# A minibinder at the valine and acidic rim of an acetyltransferase

A valine on a helix, with acidic side chains a turn away on either side, marks this site on the ribosomal-protein-alanine N-acetyltransferase from Pseudomonadota. The binder is a helical miniprotein of 63 residues. All structures and binding outcomes here are computational estimates, and none has been measured.

Target sequence: MILETERLSLRPLAARDAERLFPLLNDPEVMAHWDVPEIDDPDLVRVIVEGQVAEADAGKAMHWTIHTLAGDEFLGACDLSEIDRWHKRAEIGFMLGRGAWGQGYALEAMRSVVGYAATLGLRRLSARTHLGNLRSDALLEKLGFEEEGLLRGHVLRDGEHRDCRLFGLLL

Starting binder: MTALEVAKEVLKLANEYLDAGKITEEEYKAIRLAIAEIFSEAGWEAQKEFYEKLYEEVKKRFG

Structure prediction before any mutation:
């Protein structure tokens, strides 16, 4: 399903998009608040994208690449994951390359995804941020998410446990 | 070893074994999908258990 906004086209992720995603996953600033550090192996990025495509084919997730309408510039990716049709909930995620930050693109894209989730009959969305990820926290609040708790020691990265914030949105 | 380091090692072994004819293309694809699960949004404990099983199976089957 292609989603369009004022400035953006969100297109279903395909295996060939691994090339576009590699620079983002290899950027330590983009990956600073992810469960794993930056990835320097393009074949591993292809494996990750293959897994995401397989999840989408199985109906377990929906993954999009984000592009500008003007000039067709690749900006990043976003998703609905952990789709549970029985309990009518899913988790959201997003990632933009550094050149795309600060222009309201993530908010614009994720408003479209939230709206689409409602049309699918989902009643709840969740999101998780690493403690200190102020950009993502602010974005989630602008989307109407409310903090629901602190997941202490949720991620082990670089030999240290990191706390995460859990957010929820009722649709 | 971190989950990322294990993923790299398993992928390296799978590539070598495919090239050497020691595994089929179907087995190789299954291994790649199993590696992809490390990067799912599942909780740490589920990722750790899955990763440990994957590492043991590759080592057991292909040394």
């Amino acid at each position: 399903m292609i989603l369009e906004t004022e400035r953006l086209s969100l297109r279903p992720l395909a295996a060939r998009d691994a090339e576009r995603l590699f620079p983002l996953l290899n950027d330590p600033e983009v990956m600073a608040h992810w469960d794993v550090p930056e990835i320097d192996d393009p074949d591993l990025v292809r494996v990750i994208v293959e897994g995401q495509v397989a999840e989408a084919d199985a109906g377990k997730a929906m993954h999009w690449t984000i592009h500008t309408l003007a000039g067709d510039e690749f900006l990043g990716a976003c998703d609905l994951s952990e789709i549970d049709r029985w309990h009518k909930r899913a988790e959201i995620g997003f990632m933009l390359g550094r050149g795309a930050w600060g222009q309201g693109y993530a908010l614009e894209a994720m408003r479209s995804v939230v709206g689409y989730a409602a049309t699918l009959g989902l009643r709840r969305l969740s999101a998780r941020t690493h403690l200190g990820n102020l950009r993502s926290d602010a974005l989630l609040e602008k989307l109407g998410f409310e903090e629901e708790g602190l997941l202490r020691g949720h991620v082990l990265r670089d030999g240290e446990h990191r706390d995460c914030r859990l957010f929820g949105l009722l649709l | 070893m971190t989950a990322l380091e294990v993923a790299k090692e398993v992928l390296k072994l799978a590539n070598e074994y495919l090239d050497a004819g020691k595994i089929t293309e179907e087995e190789y694809k299954a291994i790649r999908l199993a590696i992809a699960e490390i990067f799912s949004e599942a909780g740490w404990e589920a990722q750790k258990e899955f990763y440990e099983k994957l590492y043991e199976e590759v080592k057991k089957r292909f040394g």

That valine is the target's Val47, and it shares its helix with Asp43, Leu44, Ile48 and Glu50. A loop from Asp35 to Asp41 precedes the helix, and a separate segment, Leu156 to Gly159, lies beside the loop. At the start, the binder's first two helices meet over Val47. Each design below makes one change to the incumbent, the best design so far, and is compared with it.

## The second helix and the target's Val47

With I35N, predicted binding is reduced. The binder's Ile35 rests against the target's Val47, whereas the asparagine design has no reliable pose. An amide needs hydrogen-bond partners that a valine side chain cannot supply, which probably makes it a poor substitute here.

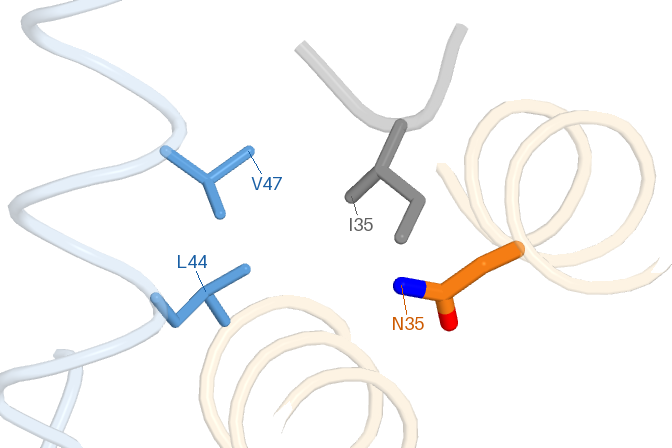
I35N laid onto the earlier pose near the target's Leu44 and Val47, with the old side chain gray, the new one orange and target residues blue. Here and below, any dashes link polar atoms that lie close in one sampled model; some don't hold up in repeat predictions, and the text doesn't count them.

R32Q ranks lower than the starting design. The binder's Arg32 forms salt bridges with the target's Asp43 and Glu50 while lying against Val47. Glutamine is shorter and neutral, so the lost charge pairing is a likely cause, though this design's placement is too uncertain to show new contacts.

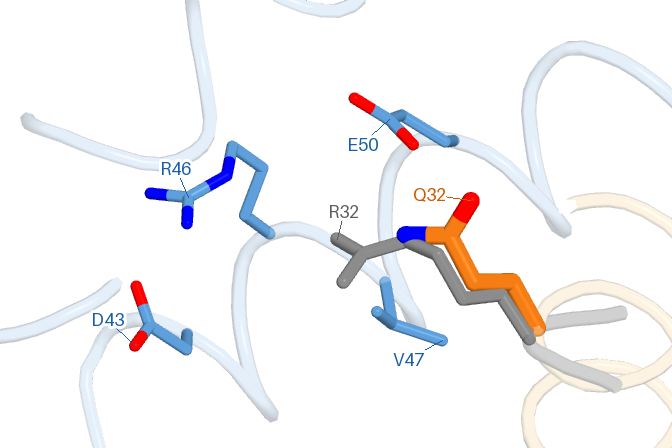
R32Q with the target's Asp43, Arg46, Val47 and Glu50.

The predicted effect of L33D is negative. The binder's Leu33 only grazes the target's Glu50, Gly51 and Ala54, yet with aspartate no dependable pose emerges. Little packing is at stake, so the cost may come from placing a negative charge near Glu50. The starting design remains the incumbent.

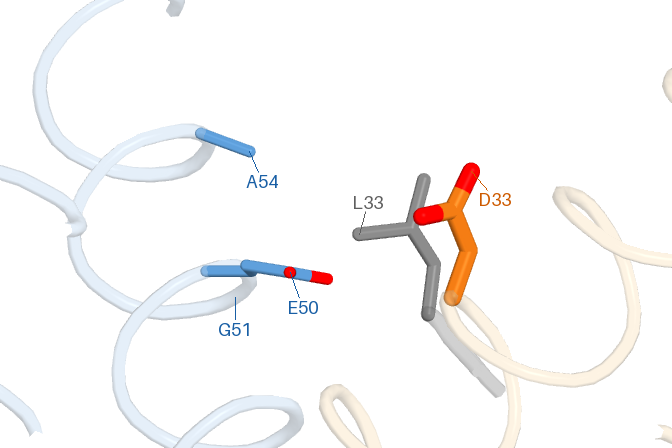
L33D beside the target's Glu50, Gly51 and Ala54.

## Aromatic side chains along the target's loop

F39Y improves predicted binding greatly and becomes the incumbent. The binder's Phe39 lies against the target's Leu44 and Ile48; tyrosine keeps Ile48 and reaches the loop residues Val36 and Ile39. Leu44 now meets the binder's Ala7 instead. The target's Asp43 loses its hydrogen bond with the binder's Asn15 and its salt bridge with Arg32. The better fit of the ring between helix and loop seems to outweigh those losses, although no hydrogen bond is evident for the added hydroxyl.

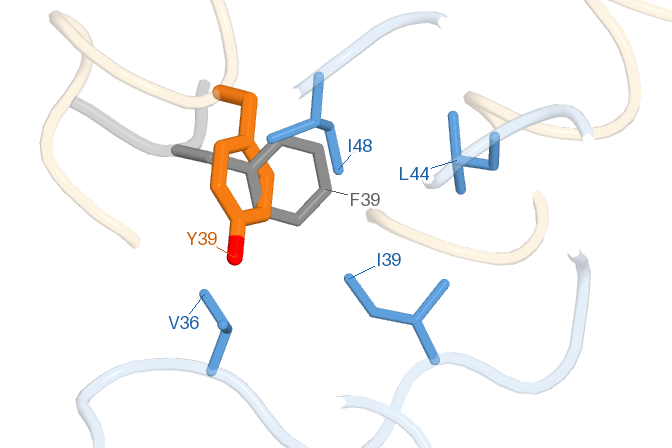
F39Y among the target's Val36, Ile39, Leu44 and Ile48.

W44Y, in the binder's third helix, has a large positive predicted effect. Tryptophan here covers the target's Val36 and Pro37. Tyrosine retains both and adds contact with the target's Arg157. Aromatic rings sit well against proline and arginine, and the narrower ring may fit better between the two target segments. The incumbent now carries F39Y/W44Y.

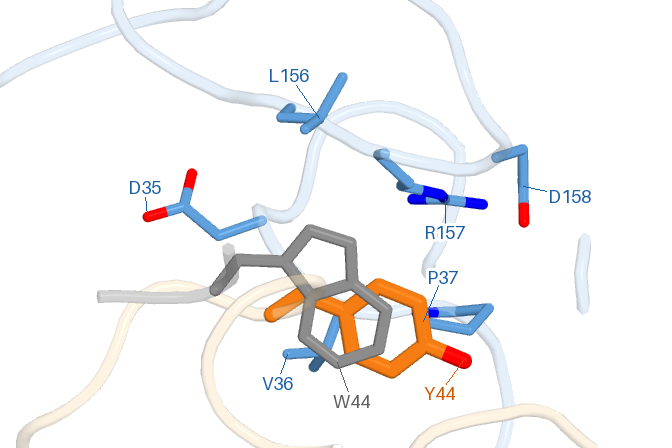
W44Y with the target's Asp35, Val36, Pro37, Leu156, Arg157 and Asp158.

Y39S ranks far lower. Where the binder's tyrosine spans the target's Val36, Ile39 and Ile48, serine just brushes Ile48. Elsewhere, the binder's Ser40 loses a hydrogen bond to the target's Glu55, and the binder's Glu45 gains one to the backbone of the target's Gly159. Serine keeps a hydroxyl but has no ring, which suggests that a hydroxyl alone cannot do the work of this position.

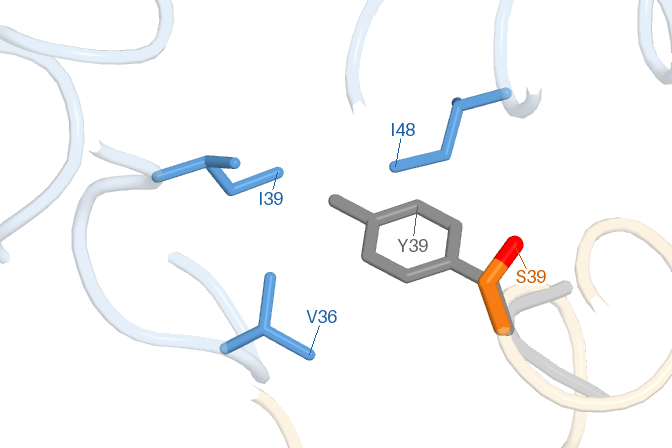
Y39S near the target's Val36, Ile39 and Ile48.

## The first helix and the target's acidic edge

Predicted binding is sharply reduced by A7Y. The binder's Ala7 sits against the target's Leu44; tyrosine keeps that contact and also packs against and hydrogen-bonds to the target's Asp41. However, the binder's Leu4 leaves the target's Ile39, and the Ser40 bond to the target's Glu55 disappears. The bulky ring may push the first helix out of its close fit, at a cost the new hydrogen bond does not repay.

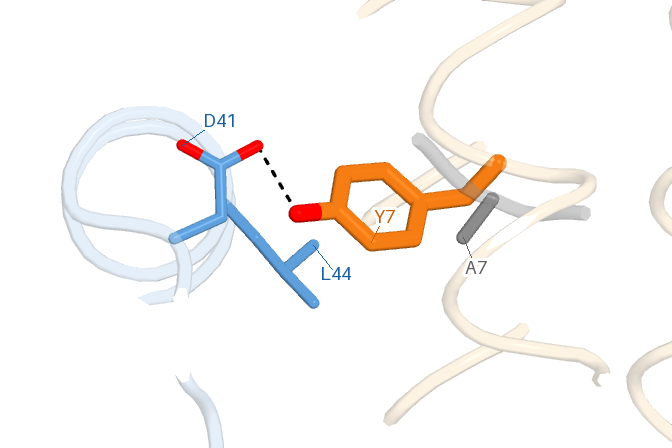
A7Y next to the target's Asp41 and Leu44.

K8Y has a strongly negative predicted effect. The binder's Lys8 forms a salt bridge with the target's Asp40 and lies against Asp41. Tyrosine preserves only the Asp41 contact, and the binder's Ser40 again parts from the target's Glu55. These adjacent aspartates appear to favor a flexible cation over a neutral ring.

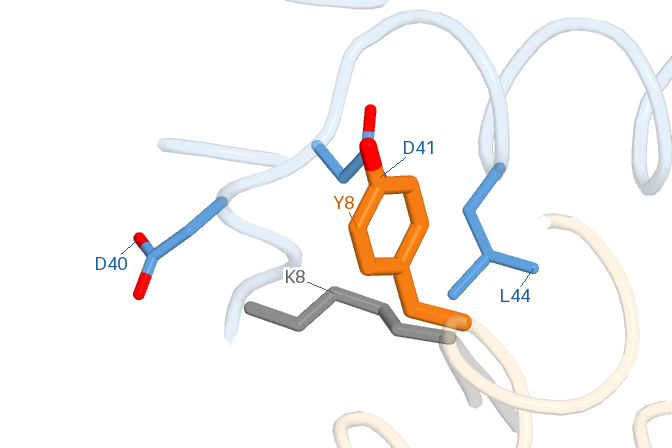
K8Y with the target's Asp40, Asp41 and Leu44.

L11R ranks well below the incumbent. The binder's Leu11 nestles against the target's Asp43 and Val47, and the arginine design cannot be placed with confidence. A nearby aspartate might seem to invite a positive charge, but this position probably needs nonpolar packing on the valine, where a long, charged side chain is hard to accommodate.

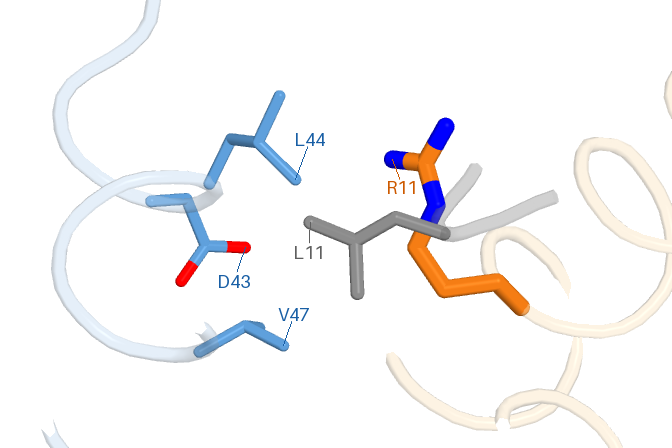
L11R overlaid on the earlier pose, with the target's Asp43, Leu44 and Val47.

L4Q leaves predicted binding essentially unchanged, and the incumbent stays. The binder's Leu4 touches the target's Pro37 and Ile39. Glutamine hydrogen-bonds to the backbone of Pro37 and Glu38 while packing against Ile39 and Leu44. The binder's Glu45 gains the bond to the target's Gly159 backbone, and its Ser40 loses the one to Glu55. The loop offers both hydrocarbon and accessible backbone, so these may be comparable ways of engaging it.

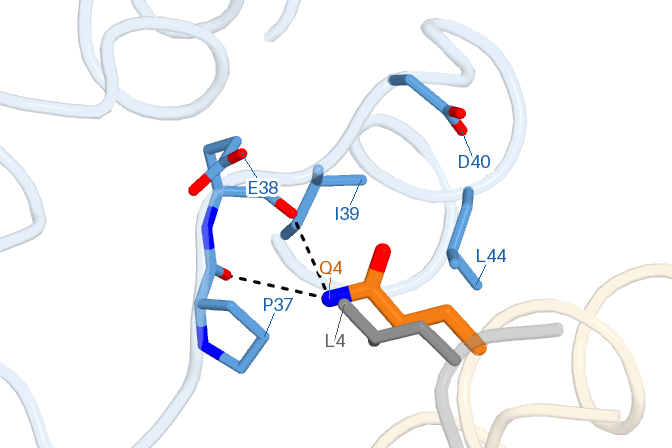
L4Q beside the target's Pro37, Glu38, Ile39, Asp40 and Leu44.

## Across the binder's face, from the third helix to Val47

With Y44P, the predicted effect is negative. The binder's tyrosine contacts the target's Val36, Pro37 and Arg157, while proline only skims Asp35 and Leu156. The neighboring Glu45 loses its hydrogen bond to the backbone of the target's Asp158, and the Ser40 bond to the target's Glu55 also goes. Proline likely lacks the reach to bridge the two target segments, and may also alter the local backbone.

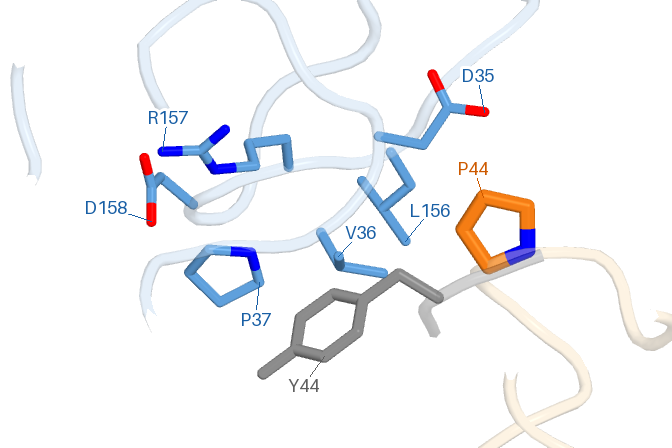
Y44P with the target's Asp35 to Pro37 and Leu156 to Asp158.

R32Y reduces predicted binding substantially. In the incumbent, the binder's Arg32 lies on the target's Val47 and pairs with Glu50; the tyrosine design yields no trustworthy pose. A ring could in principle cover valine, but it cannot form the salt bridge. Together with the glutamine result, this points to a need for arginine's charge and flexible reach.

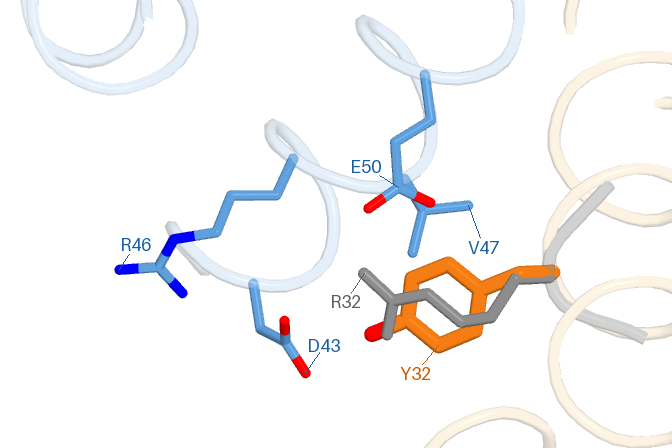
R32Y placed on the earlier pose, near the target's Asp43, Arg46, Val47 and Glu50.

Y44V ranks lower than the incumbent. Valine keeps the tyrosine's contact with the target's Val36 but gives up Pro37 and Arg157, and the binder's Glu45 again loses the target's Asp158 backbone. Hydrophobicity alone seems insufficient. Since valine and proline are too short and the larger tryptophan also ranks below tyrosine, the inference is that size and shape both matter.

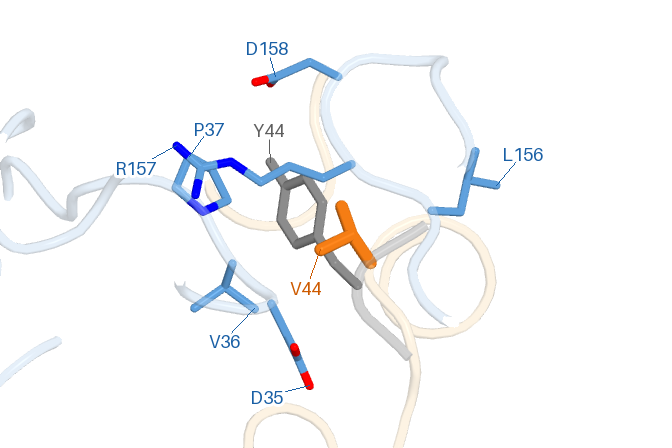
Y44V among the target's Asp35, Val36, Pro37, Leu156, Arg157 and Asp158.

Predicted binding is greatly reduced with Y39G. The binder's tyrosine packs among the target's Val36, Ile39 and Ile48, but glycine makes no persistent contact. As with serine, removing the ring presumably leaves this nonpolar patch uncovered, and glycine may loosen the binder's helix as well.

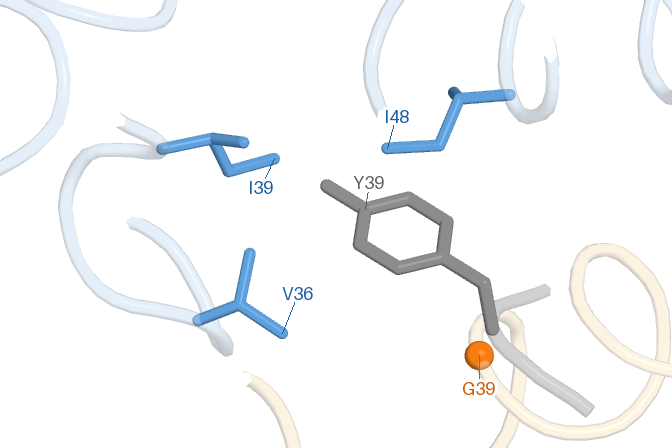
Y39G with the target's Val36, Ile39 and Ile48.

The predicted effect of L11T is large and negative. The binder's leucine lies against the target's Asp43 and Val47, and with threonine the pose becomes uncertain. Threonine is shorter, more polar and less suited to a helix. With both a longer and a shorter polar replacement ranking far lower, leucine's nonpolar bulk is the likely requirement.

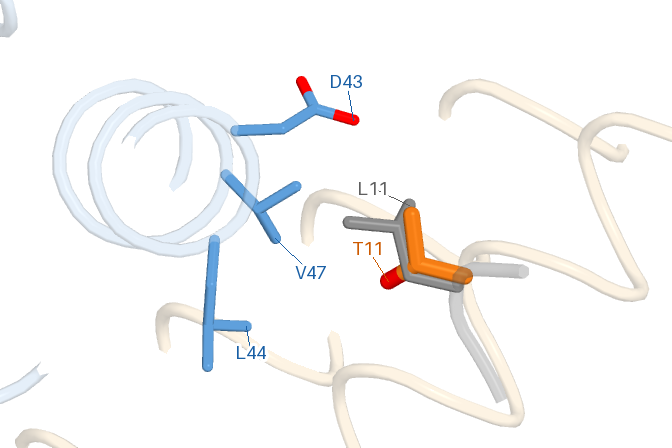
L11T superimposed on the earlier pose, beside the target's Asp43, Leu44 and Val47.

L33M ranks about level with the incumbent and is not carried forward. The binder's Leu33 makes only glancing contact with the target's Gly51 and Ala54, while methionine settles against Glu50 and Gly51. The binder's Glu45 also gains the bond to the target's Gly159 backbone. The added contacts bring no clear predicted benefit, suggesting an edge position that accepts either nonpolar residue, though not aspartate.

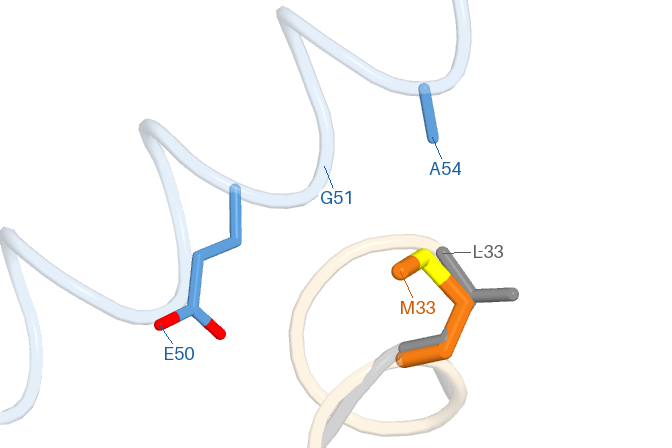
L33M near the target's Glu50, Gly51 and Ala54.

With I35L, predicted binding is about the same, so the incumbent is kept. Leucine packs against the target's Val47 as isoleucine does. Set beside the asparagine result, this suggests that nonpolar character matters more than branching. The binder's Ser40 loses its bond to the target's Glu55 here too, so that loss alone is unlikely to explain the lower rankings it accompanies elsewhere.

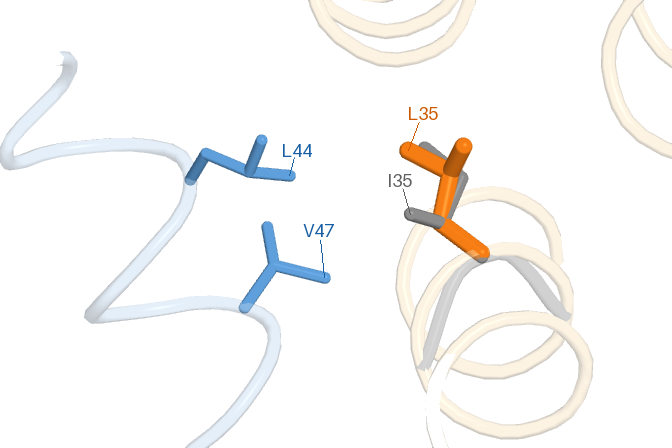
I35L with the target's Leu44 and Val47.

## What the target asks of a binder

The best design overall is F39Y/W44Y, which ranks far higher than the start and has a confidently predicted interface.

Final binder: MTALEVAKEVLKLANEYLDAGKITEEEYKAIRLAIAEIYSEAGYEAQKEFYEKLYEEVKKRFG

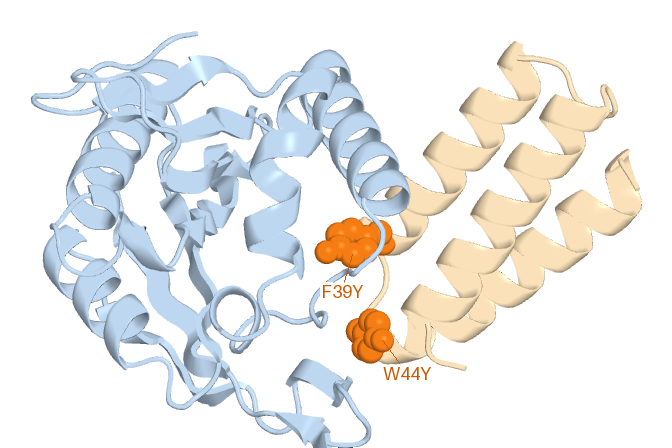
The whole final complex, with the target pale blue, the binder pale orange and the side chains changed by F39Y/W44Y as orange spheres.

The predictions favor tyrosine at binder position 39, spanning the target's Val36, Ile39 and Ile48, and at binder position 44, linking the target's Val36 and Pro37 to Arg157. Around the target's Val47, they favor a nonpolar cluster of the binder's Leu11, Ala36 and either isoleucine or leucine at 35. Positive charge is preferred at the rim, where the binder's Lys8 pairs with the target's Asp40 and the binder's Arg32 with the target's Glu50. Binder position 7 does better with a small alanine against the target's Leu44, while position 4 accepts leucine or glutamine and position 33 leucine or methionine.

On the binder, the predictions argue against small side chains at 39 or 44, polar ones at 11 or 35, a bulky ring at 7, aspartate at 33, and loss of the positive charge at 8 or 32.